A review of nanobody edits against a Nostocales tetratricopeptide repeat protein

The target was a tetratricopeptide repeat protein from Nostocales: MRAKTLFQEVIQKAENINWHRVINSAQNWLADIAIEQGERHEAQQLITKGLTVAESSNNKRRLARYQRSFARWEKQWGSIESARHYATKAMNGFNLLGMLRDAEEMKWFLDALG

The starting nanobody, numbered sequentially along its chain, was: QVQLQESGGGLVQAGGSLRLSCAASGNTASADFMGWYRQAPGKERELVAGIVDFEPLIYADSVKGRFTISRDNAKNTVYLQMNSLKPEDTAVYYCAVFEFTFRPGLEIIGYWGQGTQVTVSS

The two are predicted to dock like this:
């Protein structure tokens, strides 16, 4: 099924509304896509901006999502220590928010780091 | 795991109203998107309305001002209120929930209902 394509349509329509909460959430999705595509610099820029905005707005859901993205970025291009740090923060945030599948994903991510 | 069940479709005259419901079972806290798509015969499935990050945000241009999406978190149910219906709104309407997951790499997990037929006669 074309879930990725249909999801990208959601992102496009959100940009047309120019709603900053939607744009911030959509950029996390773009960061995850950039990581998958090997776009190190683009992913880093999206994650750094997203973390700053999520922290300043106290948006715990988006903060946890960007911390997960940063953990993945750090595992691929940065340091394992930093990846562990941010994955742990993301996991804790997901648990507090009731996002249990996301928290379990981070547990598996952490286990794989050794 | 999320399972979706649509209801509320049917036959209605142009200018009429319908309210679609999508009852979700399972944990939807991880959802990045909850919303409605539609597919008319011979056409591609298209976005109708969606809620991003628990906010009603997005409508197709063709339904703006006529359709309203809303969510009842206590009932884990998403609604599509459809007013001023036109024959071109005739389609199978699908409820959708999308989640990103990064295990063992980036995936988009899509959950879909079976669809509910909406037929608007002139």
């Amino acid at each position: 099924m074309r879930a990725k394509t249909l999801f990208q349509e959601v992102i496009q329509k959100a940009e047309n509304i120019n709603w900053h909460r939607v744009i911030n959430s959509a950029q996390n999705w773009l960061a995850d896509i950039a990581i998958e595509q090997g776009e190190r610099h683009e992913a880093q820029q999206l994650i750094t901006k997203g973390l700053t905005v999520a922290e300043s707005s106290n948006n715990k859901r988006r903060l946890a999502r960007y911390q997960r993205s940063f953990a993945r970025w750090e595992k691929q291009w940065g340091s394992i220590e930093s990846a562990r740090h941010y994955a742990t923060k993301a996991m804790n945030g997901f648990n507090l928010l009731g996002m249990l599948r996301d928290a379990e994903e981070m547990k598996w991510f952490l286990d794989a780091l050794g | 795991q999320v399972q979706l069940q649509e209801s509320g479709g049917g036959l209605v005259q142009a200018g009429g109203s319908l309210r679609l419901s999508c009852a979700a079972s399972g944990n939807t806290a991880s959802a990045d998107f909850m919303g409605w798509y539609r597919q008319a015969p011979g056409k591609e499935r298209e976005l109708v309305a969606g809620i991003v990050d628990f906010e009603p945000l997005i409508y197709a241009d063709s339904v703006k001002g006529r359709f309203t999406i809303s969510r009842d978190n206590a009932k884990n149910t998403v609604y599509l209120q459809m007013n001023s219906l036109k024959p071109e709104d005739t389609a199978v309407y699908y409820c959708a929930v999308f989640e990103f997951t990064f295990r063992p790499g980036l995936e988009i997990i899509g959950y879909w209902g079976q669809g509910t037929q909406v037929t608007v006669s002139s």

All structures and changes in binding described here were predicted by computer, and none was measured in the lab.

The first candidate put tryptophan in place of the binder's Ala31, phenylalanine in place of Ile58, methionine in place of Phe100 and glutamine in place of Phe102. It came out behind the starting design in the prediction. The edits spanned all three binding loops (CDR1 to CDR3), but neither design had a reliable placement on the target, so contacts could not explain the result.

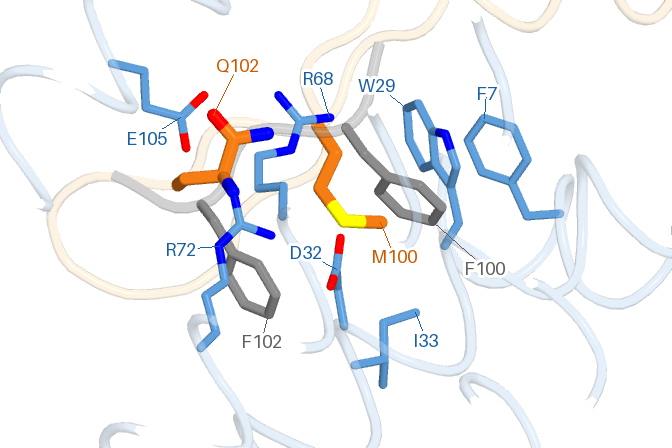
Gln102 and Met100 are shown with target residues including Trp29, Asp32 and Arg72, with old side chains gray, new ones orange and the target's blue. Each close-up shows one of several predicted models, with close polar atoms joined by dashes; a bond that most other predictions lack is treated as absent in the text.

With lysine in place of Ser30, leucine in place of Ala31 and arginine in place of Asp32, the binder again fell behind. This stretch of CDR1 became bulkier and more positive, and the binder's position remained uncertain.

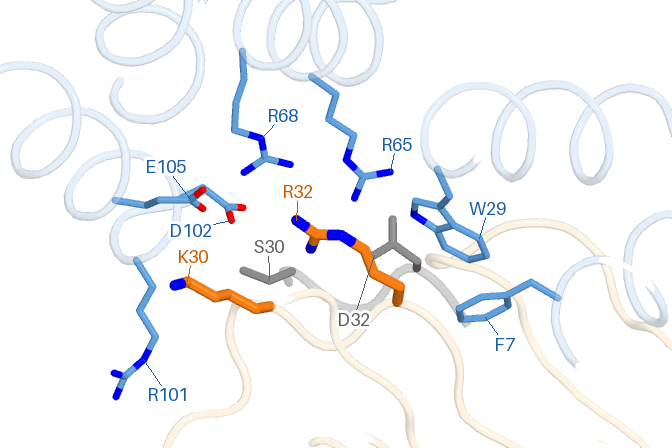
The binder's new Arg32 and Lys30 appear with target residues including Arg65, Arg68 and Asp102.

Threonine in place of Ser30, arginine in place of Asp53 and isoleucine in place of Glu55 also left the binder behind in the prediction. CDR2 lost two acidic side chains and gained a basic one, with no trustworthy contacts to interpret.

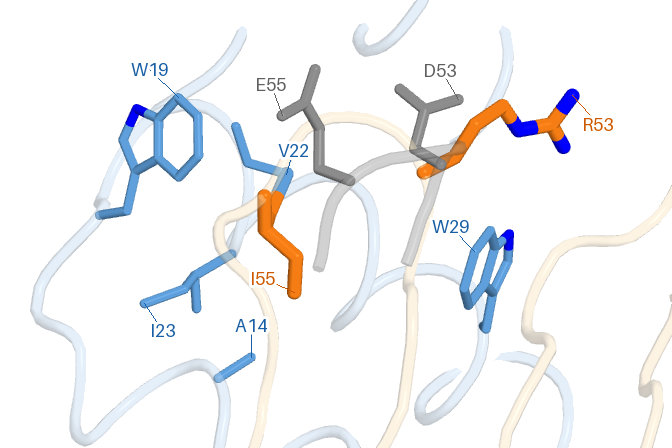
Ile55 and Arg53 are shown with the target's Trp19, Val22 and Ile23, the old binder overlaid on the new pose.

The next candidate had tyrosine in place of Phe33 in CDR1 and lysine in place of Arg103 in CDR3. It trailed the starting design. These conservative edits kept an aromatic ring and a positive charge, and no clear binding arrangement emerged.

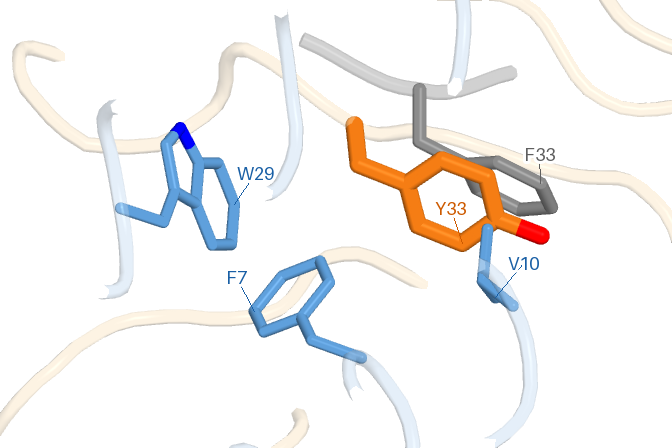
Tyrosine in place of Phe33 is shown with the target's Phe7, Val10 and Trp29.

A candidate with isoleucine in place of Val52, aspartate in place of both Leu57 and Thr101, and glutamate in place of Arg103 came out behind. CDR2 and CDR3 became more negative, but the binder still could not be placed with confidence.

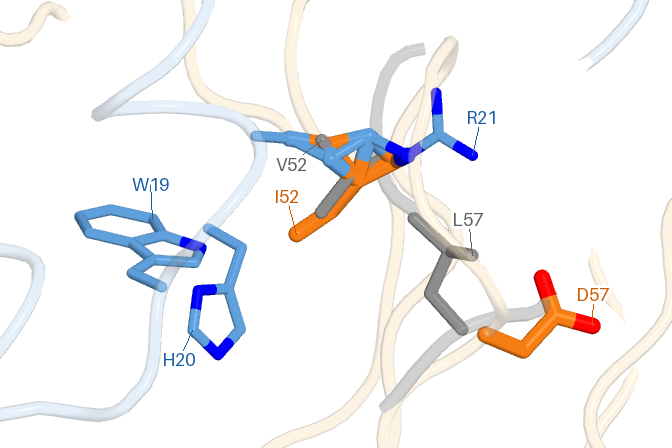
Ile52 and Asp57 appear with the target's Trp19, His20 and Arg21, the old binder overlaid on the new pose.

Lysine in place of Pro56 in CDR2, with tryptophan in place of Glu99 in CDR3, finished behind in the prediction. The pose was again too uncertain to suggest why, and the starting design remained the incumbent.

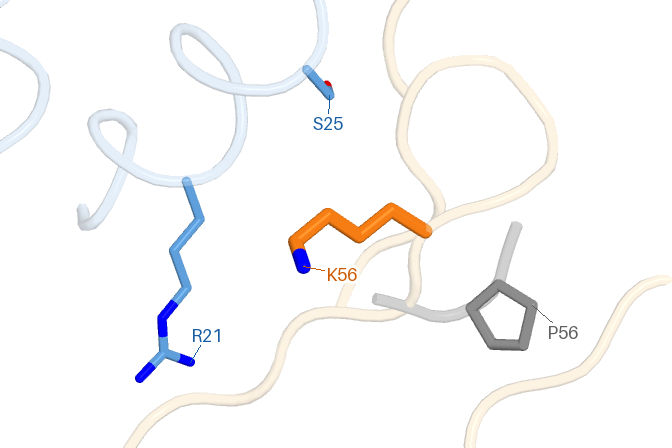
Lys56 is shown with the target's Arg21 and Ser25, the old binder overlaid on the new pose.

Glutamate in place of Pro56, tyrosine in place of Phe100 and isoleucine in place of Leu106 came out ahead in the prediction. The binder now had a defined position. In CDR2, Glu56 formed a salt bridge with the target's Arg62. In CDR3, Tyr100 lay against the target's Trp29 and made a backbone hydrogen bond to its Arg101, while Ile106 rested on the target's Val10 and Glu36. Charge pairing and nonpolar packing plausibly worked together, though no single edit could be credited. All three were carried forward in the new incumbent.

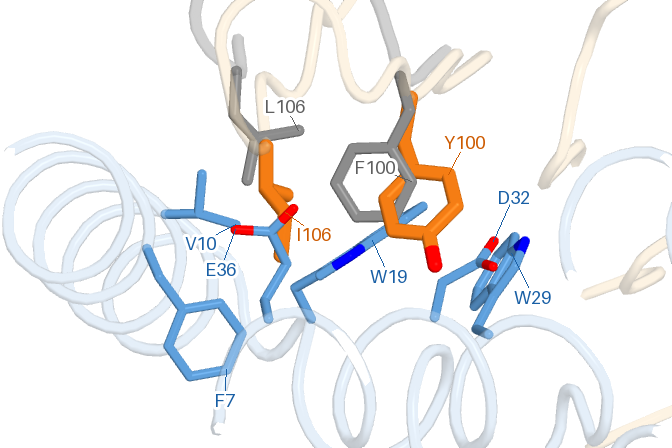
Tyr100 and Ile106 appear with target residues including Val10, Trp29 and Glu36, the old binder overlaid on the new pose.

The following candidate combined isoleucine in place of Ser30, tryptophan in place of Phe33, isoleucine in place of Tyr100 and serine in place of Pro104. It fell far behind the incumbent and lost the defined pose. Ser30 had touched the target's Arg101 and hydrogen-bonded to its Asp102, a bond that an isoleucine side chain cannot make. Phe33 had fitted against the target's Trp19 and Val22, where a larger ring may have been crowded. The Tyr100 ring was also gone, whereas Pro104 had only grazed the target's Leu6. These possible causes could not be separated.

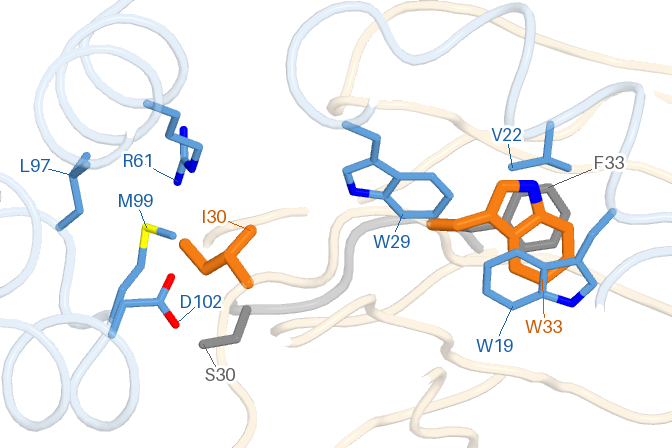
Ile30 and Trp33 are shown with target residues including Trp19, Val22 and Asp102.

Glycine in place of Tyr100 and threonine in place of Arg103 put the binder behind in the prediction. The old side chains had leaned on the target's Trp29 and Trp108, respectively, and the candidate had no dependable pose. Removing one and shortening the other probably left CDR3 too little surface to cover those broad rings.

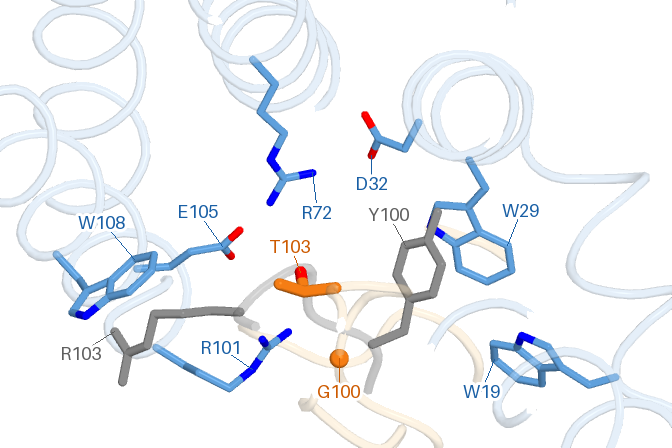
Gly100 and Thr103, overlaid on the earlier pose, appear with target residues including Trp29 and Trp108.

With threonine in place of Ile58 and valine in place of Tyr100, the binder came out about level with the incumbent. Ile58 had contacted the target's Val22, while Thr58 only brushed its Arg21 and Ser25. Val100 lacked the backbone bond to the target's Arg101 but nestled against its Trp19 and Trp29, and the binder's Phe102 also reached Trp29. A ring at position 100 therefore seemed dispensable here, provided nonpolar contact survived. Neither edit was kept.

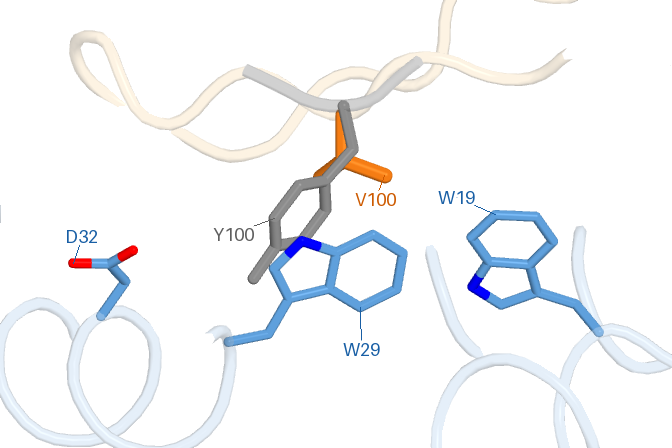
Valine in place of Tyr100 is shown with the target's Trp19, Trp29 and Asp32.

Next came lysine in place of Ala29, glycine in place of Thr101, tyrosine in place of Ile109 and aspartate in place of Gly110. This candidate moved ahead in the prediction. In CDR1, Lys29 kept the backbone hydrogen bond to the target's Arg61, while its packing moved from the target's Met99 to Gly98. In CDR3, Tyr109 lay against the target's Arg101, where isoleucine had made no lasting contact. Aromatic rings pair well with arginine's flat charged group, so this may have contributed.

Gly101, like threonine, only skimmed the target, and position 110 had no steady contact before or after. Elsewhere, Tyr100 gained a hydrogen bond to the target's Asp32, and Ile106 gained contact with the same residue. All four edits entered the incumbent.

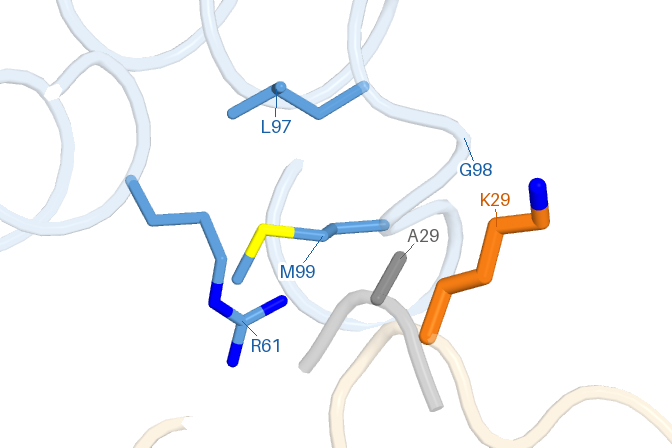
Lysine in place of Ala29 appears with the target's Arg61, Leu97, Gly98 and Met99.

Aspartate in place of Glu55, threonine in place of Leu57 and glycine in place of Pro104 left the prediction essentially unchanged. The shorter Asp55 lost glutamate's salt bridge to the target's Arg62, while the binder's Val52 gained contact with the target's Val22. Positions 57 and 104 had no stable contacts in either design. The bridge thus appeared either unnecessary or compensated for, and the incumbent stayed.

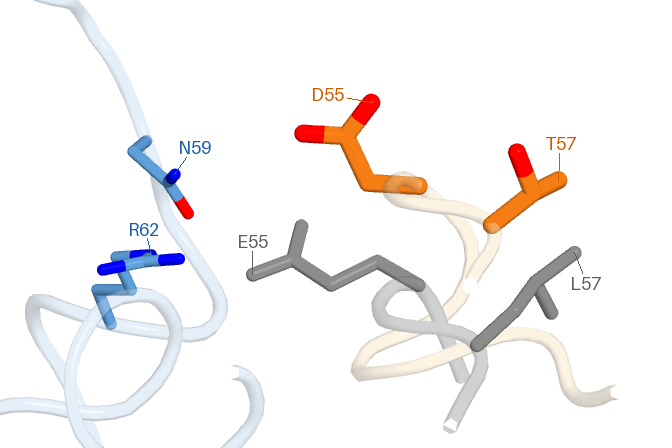
Asp55 and Thr57 are shown with the target's Asn59 and Arg62.

Glycine in place of Pro104, this time with lysine in place of Glu107, came out ahead. Contacts did not explain the gain: neither CDR3 position engaged the target steadily before or after. The binder's Asp32 even lost contact with the target's Trp29, and Tyr100 lost its backbone bond to the target's Arg101. Altered loop flexibility or overall charge may have mattered. Both edits were carried forward.

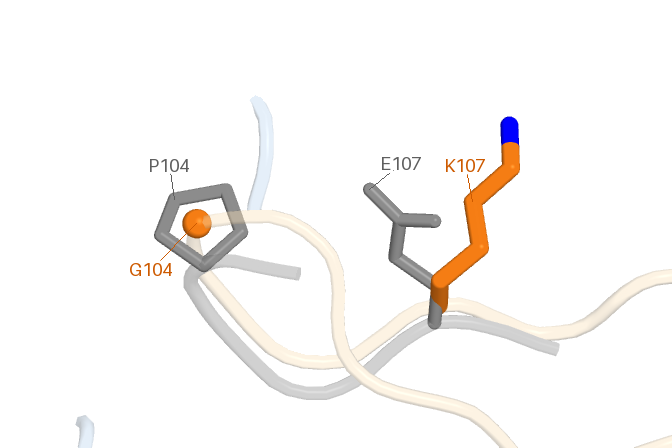
Lys107 and Gly104 are shown with the old binder overlaid on the new pose and no target residue near enough to draw.

Another candidate carried glutamate in place of Ser30, isoleucine in place of Tyr100, leucine in place of Phe102 and tryptophan in place of Ile106. It landed far behind in the prediction, with no reliable pose. All four old residues had been engaged. Ser30 had hydrogen-bonded to the target's Asp102, and Tyr100 had met the target's Trp19, Trp29 and Asp32. Phe102 had rested on the target's Arg72 and Phe109, and Ile106 had sat among its Val10, Trp29, Asp32, Ile33 and Glu36. Repulsion between Glu30 and the target's Asp102, or crowding by Trp106, were plausible but unseparated causes.

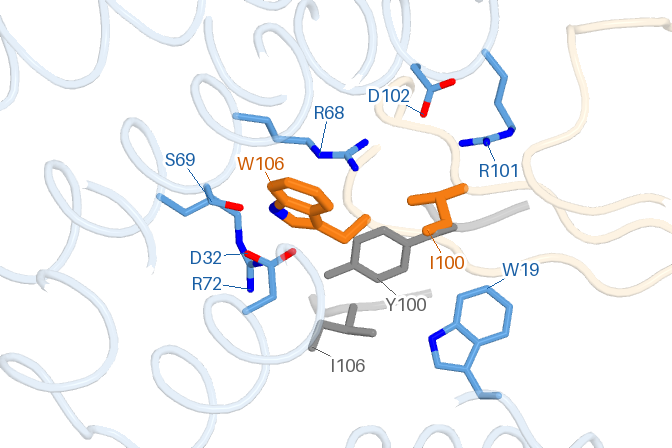
Trp106 and Ile100, overlaid on the earlier pose, appear with target residues including Trp19, Asp32 and Arg72.

Glutamine in place of Lys29, alanine in place of Gly101 and methionine in place of Tyr109 also came out far behind. Gln29 preserved lysine's contacts, and Ala101 remained marginal to the interface. The clearest loss was at position 109: tyrosine had covered the target's Arg101 and hydrogen-bonded to its Glu105, whereas methionine, lacking both ring and hydroxyl, scarcely reached Arg101. Losing glycine's flexibility may also have hurt. New hydrogen bonds from Tyr100 to the target's Asn28, and a backbone bond between Phe102 and the target's Arg72, did not make up the difference.

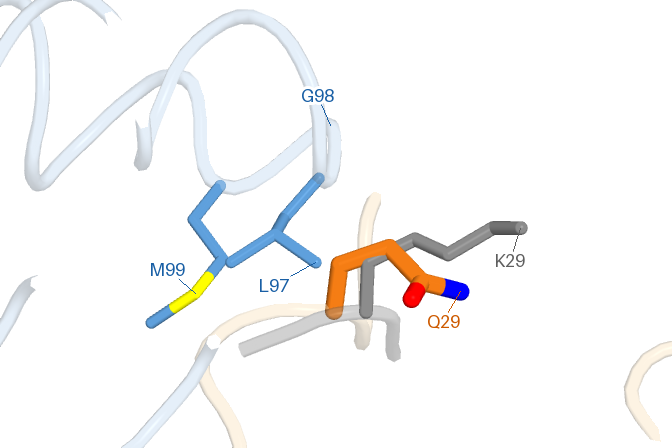
Glutamine in place of Lys29 is shown with the target's Leu97, Gly98 and Met99.

With tryptophan in place of the binder's Asp32 and arginine in place of both Tyr100 and Ile106, the design dropped far behind the incumbent, and its pose shifted. Trp32 exchanged a salt bridge to the target's Arg65 for contact with its Phe7 and Val10. Arg100 still touched the target's Trp29 and paired with its Asp32, but lay close to the like charges of its Arg68 and Arg72. Arg106 formed a salt bridge to the target's Glu36 while giving up isoleucine's nonpolar contacts. Phe102 also lost its hold on the target's Arg72 and Glu105. Repulsion and lost contacts probably outweighed the new bridges.

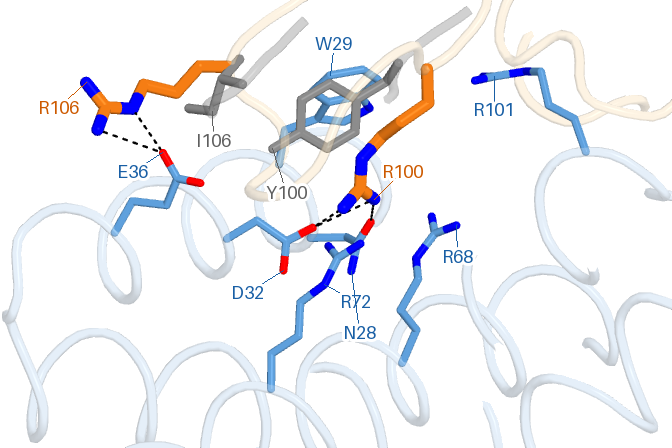
Arg100 and Arg106 appear with target residues including Asp32, Glu36, Arg68 and Arg72, the old binder overlaid on the new pose.

Tryptophan in place of Phe102 and aspartate in place of Tyr109 came out behind in the prediction. Trp102 retained contact with the target's Arg72 and the backbone bond to its Glu105, but traded the target's nonpolar Phe109 for its acidic Asp32 and Glu36. Asp109 made a salt bridge to the target's Arg101, replacing tyrosine's packing there and its hydrogen bond to Glu105. Either exchange could have been costly, even though Val52 gained contact with the target's Ser25 and Ala26.

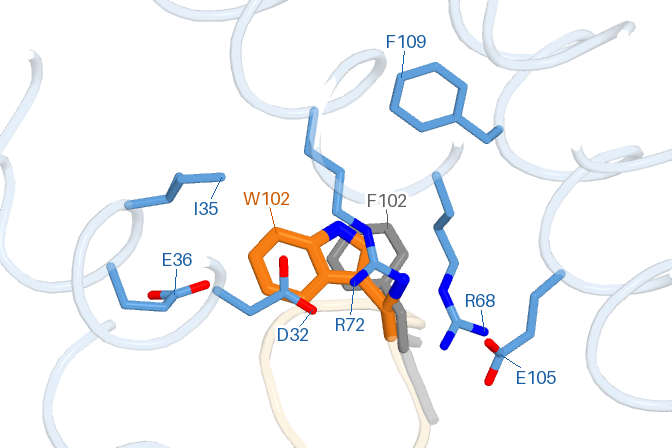
Tryptophan in place of Phe102 is shown with target residues including Asp32, Glu36, Arg72 and Phe109.

The best design overall was the incumbent carrying Lys29, Glu56, Tyr100, Gly101, Gly104, Ile106, Lys107, Tyr109 and Asp110. It came out far ahead of the starting design in the prediction, with a moderately confident interface.

Its sequence was: QVQLQESGGGLVQAGGSLRLSCAASGNTKSADFMGWYRQAPGKERELVAGIVDFEELIYADSVKGRFTISRDNAKNTVYLQMNSLKPEDTAVYYCAVFEYGFRGGIKIYDYWGQGTQVTVSS

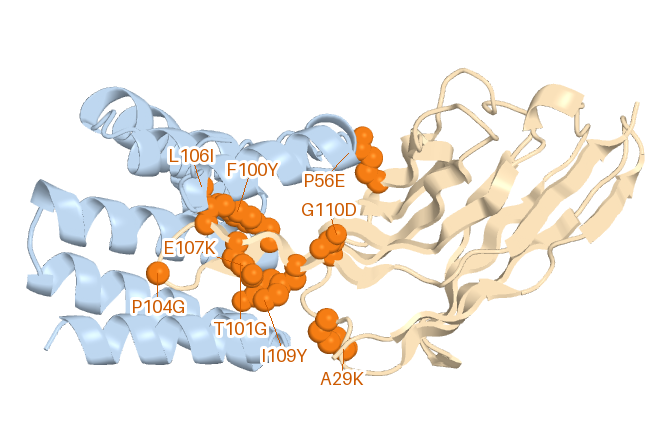
The whole final complex is shown with the target pale blue, the binder pale orange and side chains that differ from the start as orange spheres.

The predictions favored a binder whose CDR3 covered the target's nonpolar patch around Val10, Trp19 and Trp29, using Phe98, Tyr100, Ile106 and Ile108. Position 100 suited tyrosine and tolerated valine in one combination, while candidates with glycine, arginine or isoleucine there fell behind, always alongside other edits. The preferred set also included compact, branched isoleucine at 106, phenylalanine at 102 against the target's Arg72 and Phe109, and tyrosine at 109 to engage the target's Arg101 and Glu105. The binder's Phe33, Leu47, Val52 and Ile58 extended the nonpolar contact around the target's Val22.

Around that core, the favored design met the target's basic residues with acids. The binder's Asp32 paired with the target's Arg65, Asp53 with its Arg61, Arg62 and Arg65, Glu99 with its Arg101, and Asp110, in the final model, with its Lys13. A small hydrogen-bonding serine at 30 suited the target's Asp102. Since every candidate combined edits, these preferences remained inferences. The predictions argued against bulky or acidic residues at 30, arginine at 100 or 106, tryptophan at 106, and giving up the ring at 109, even for a salt bridge.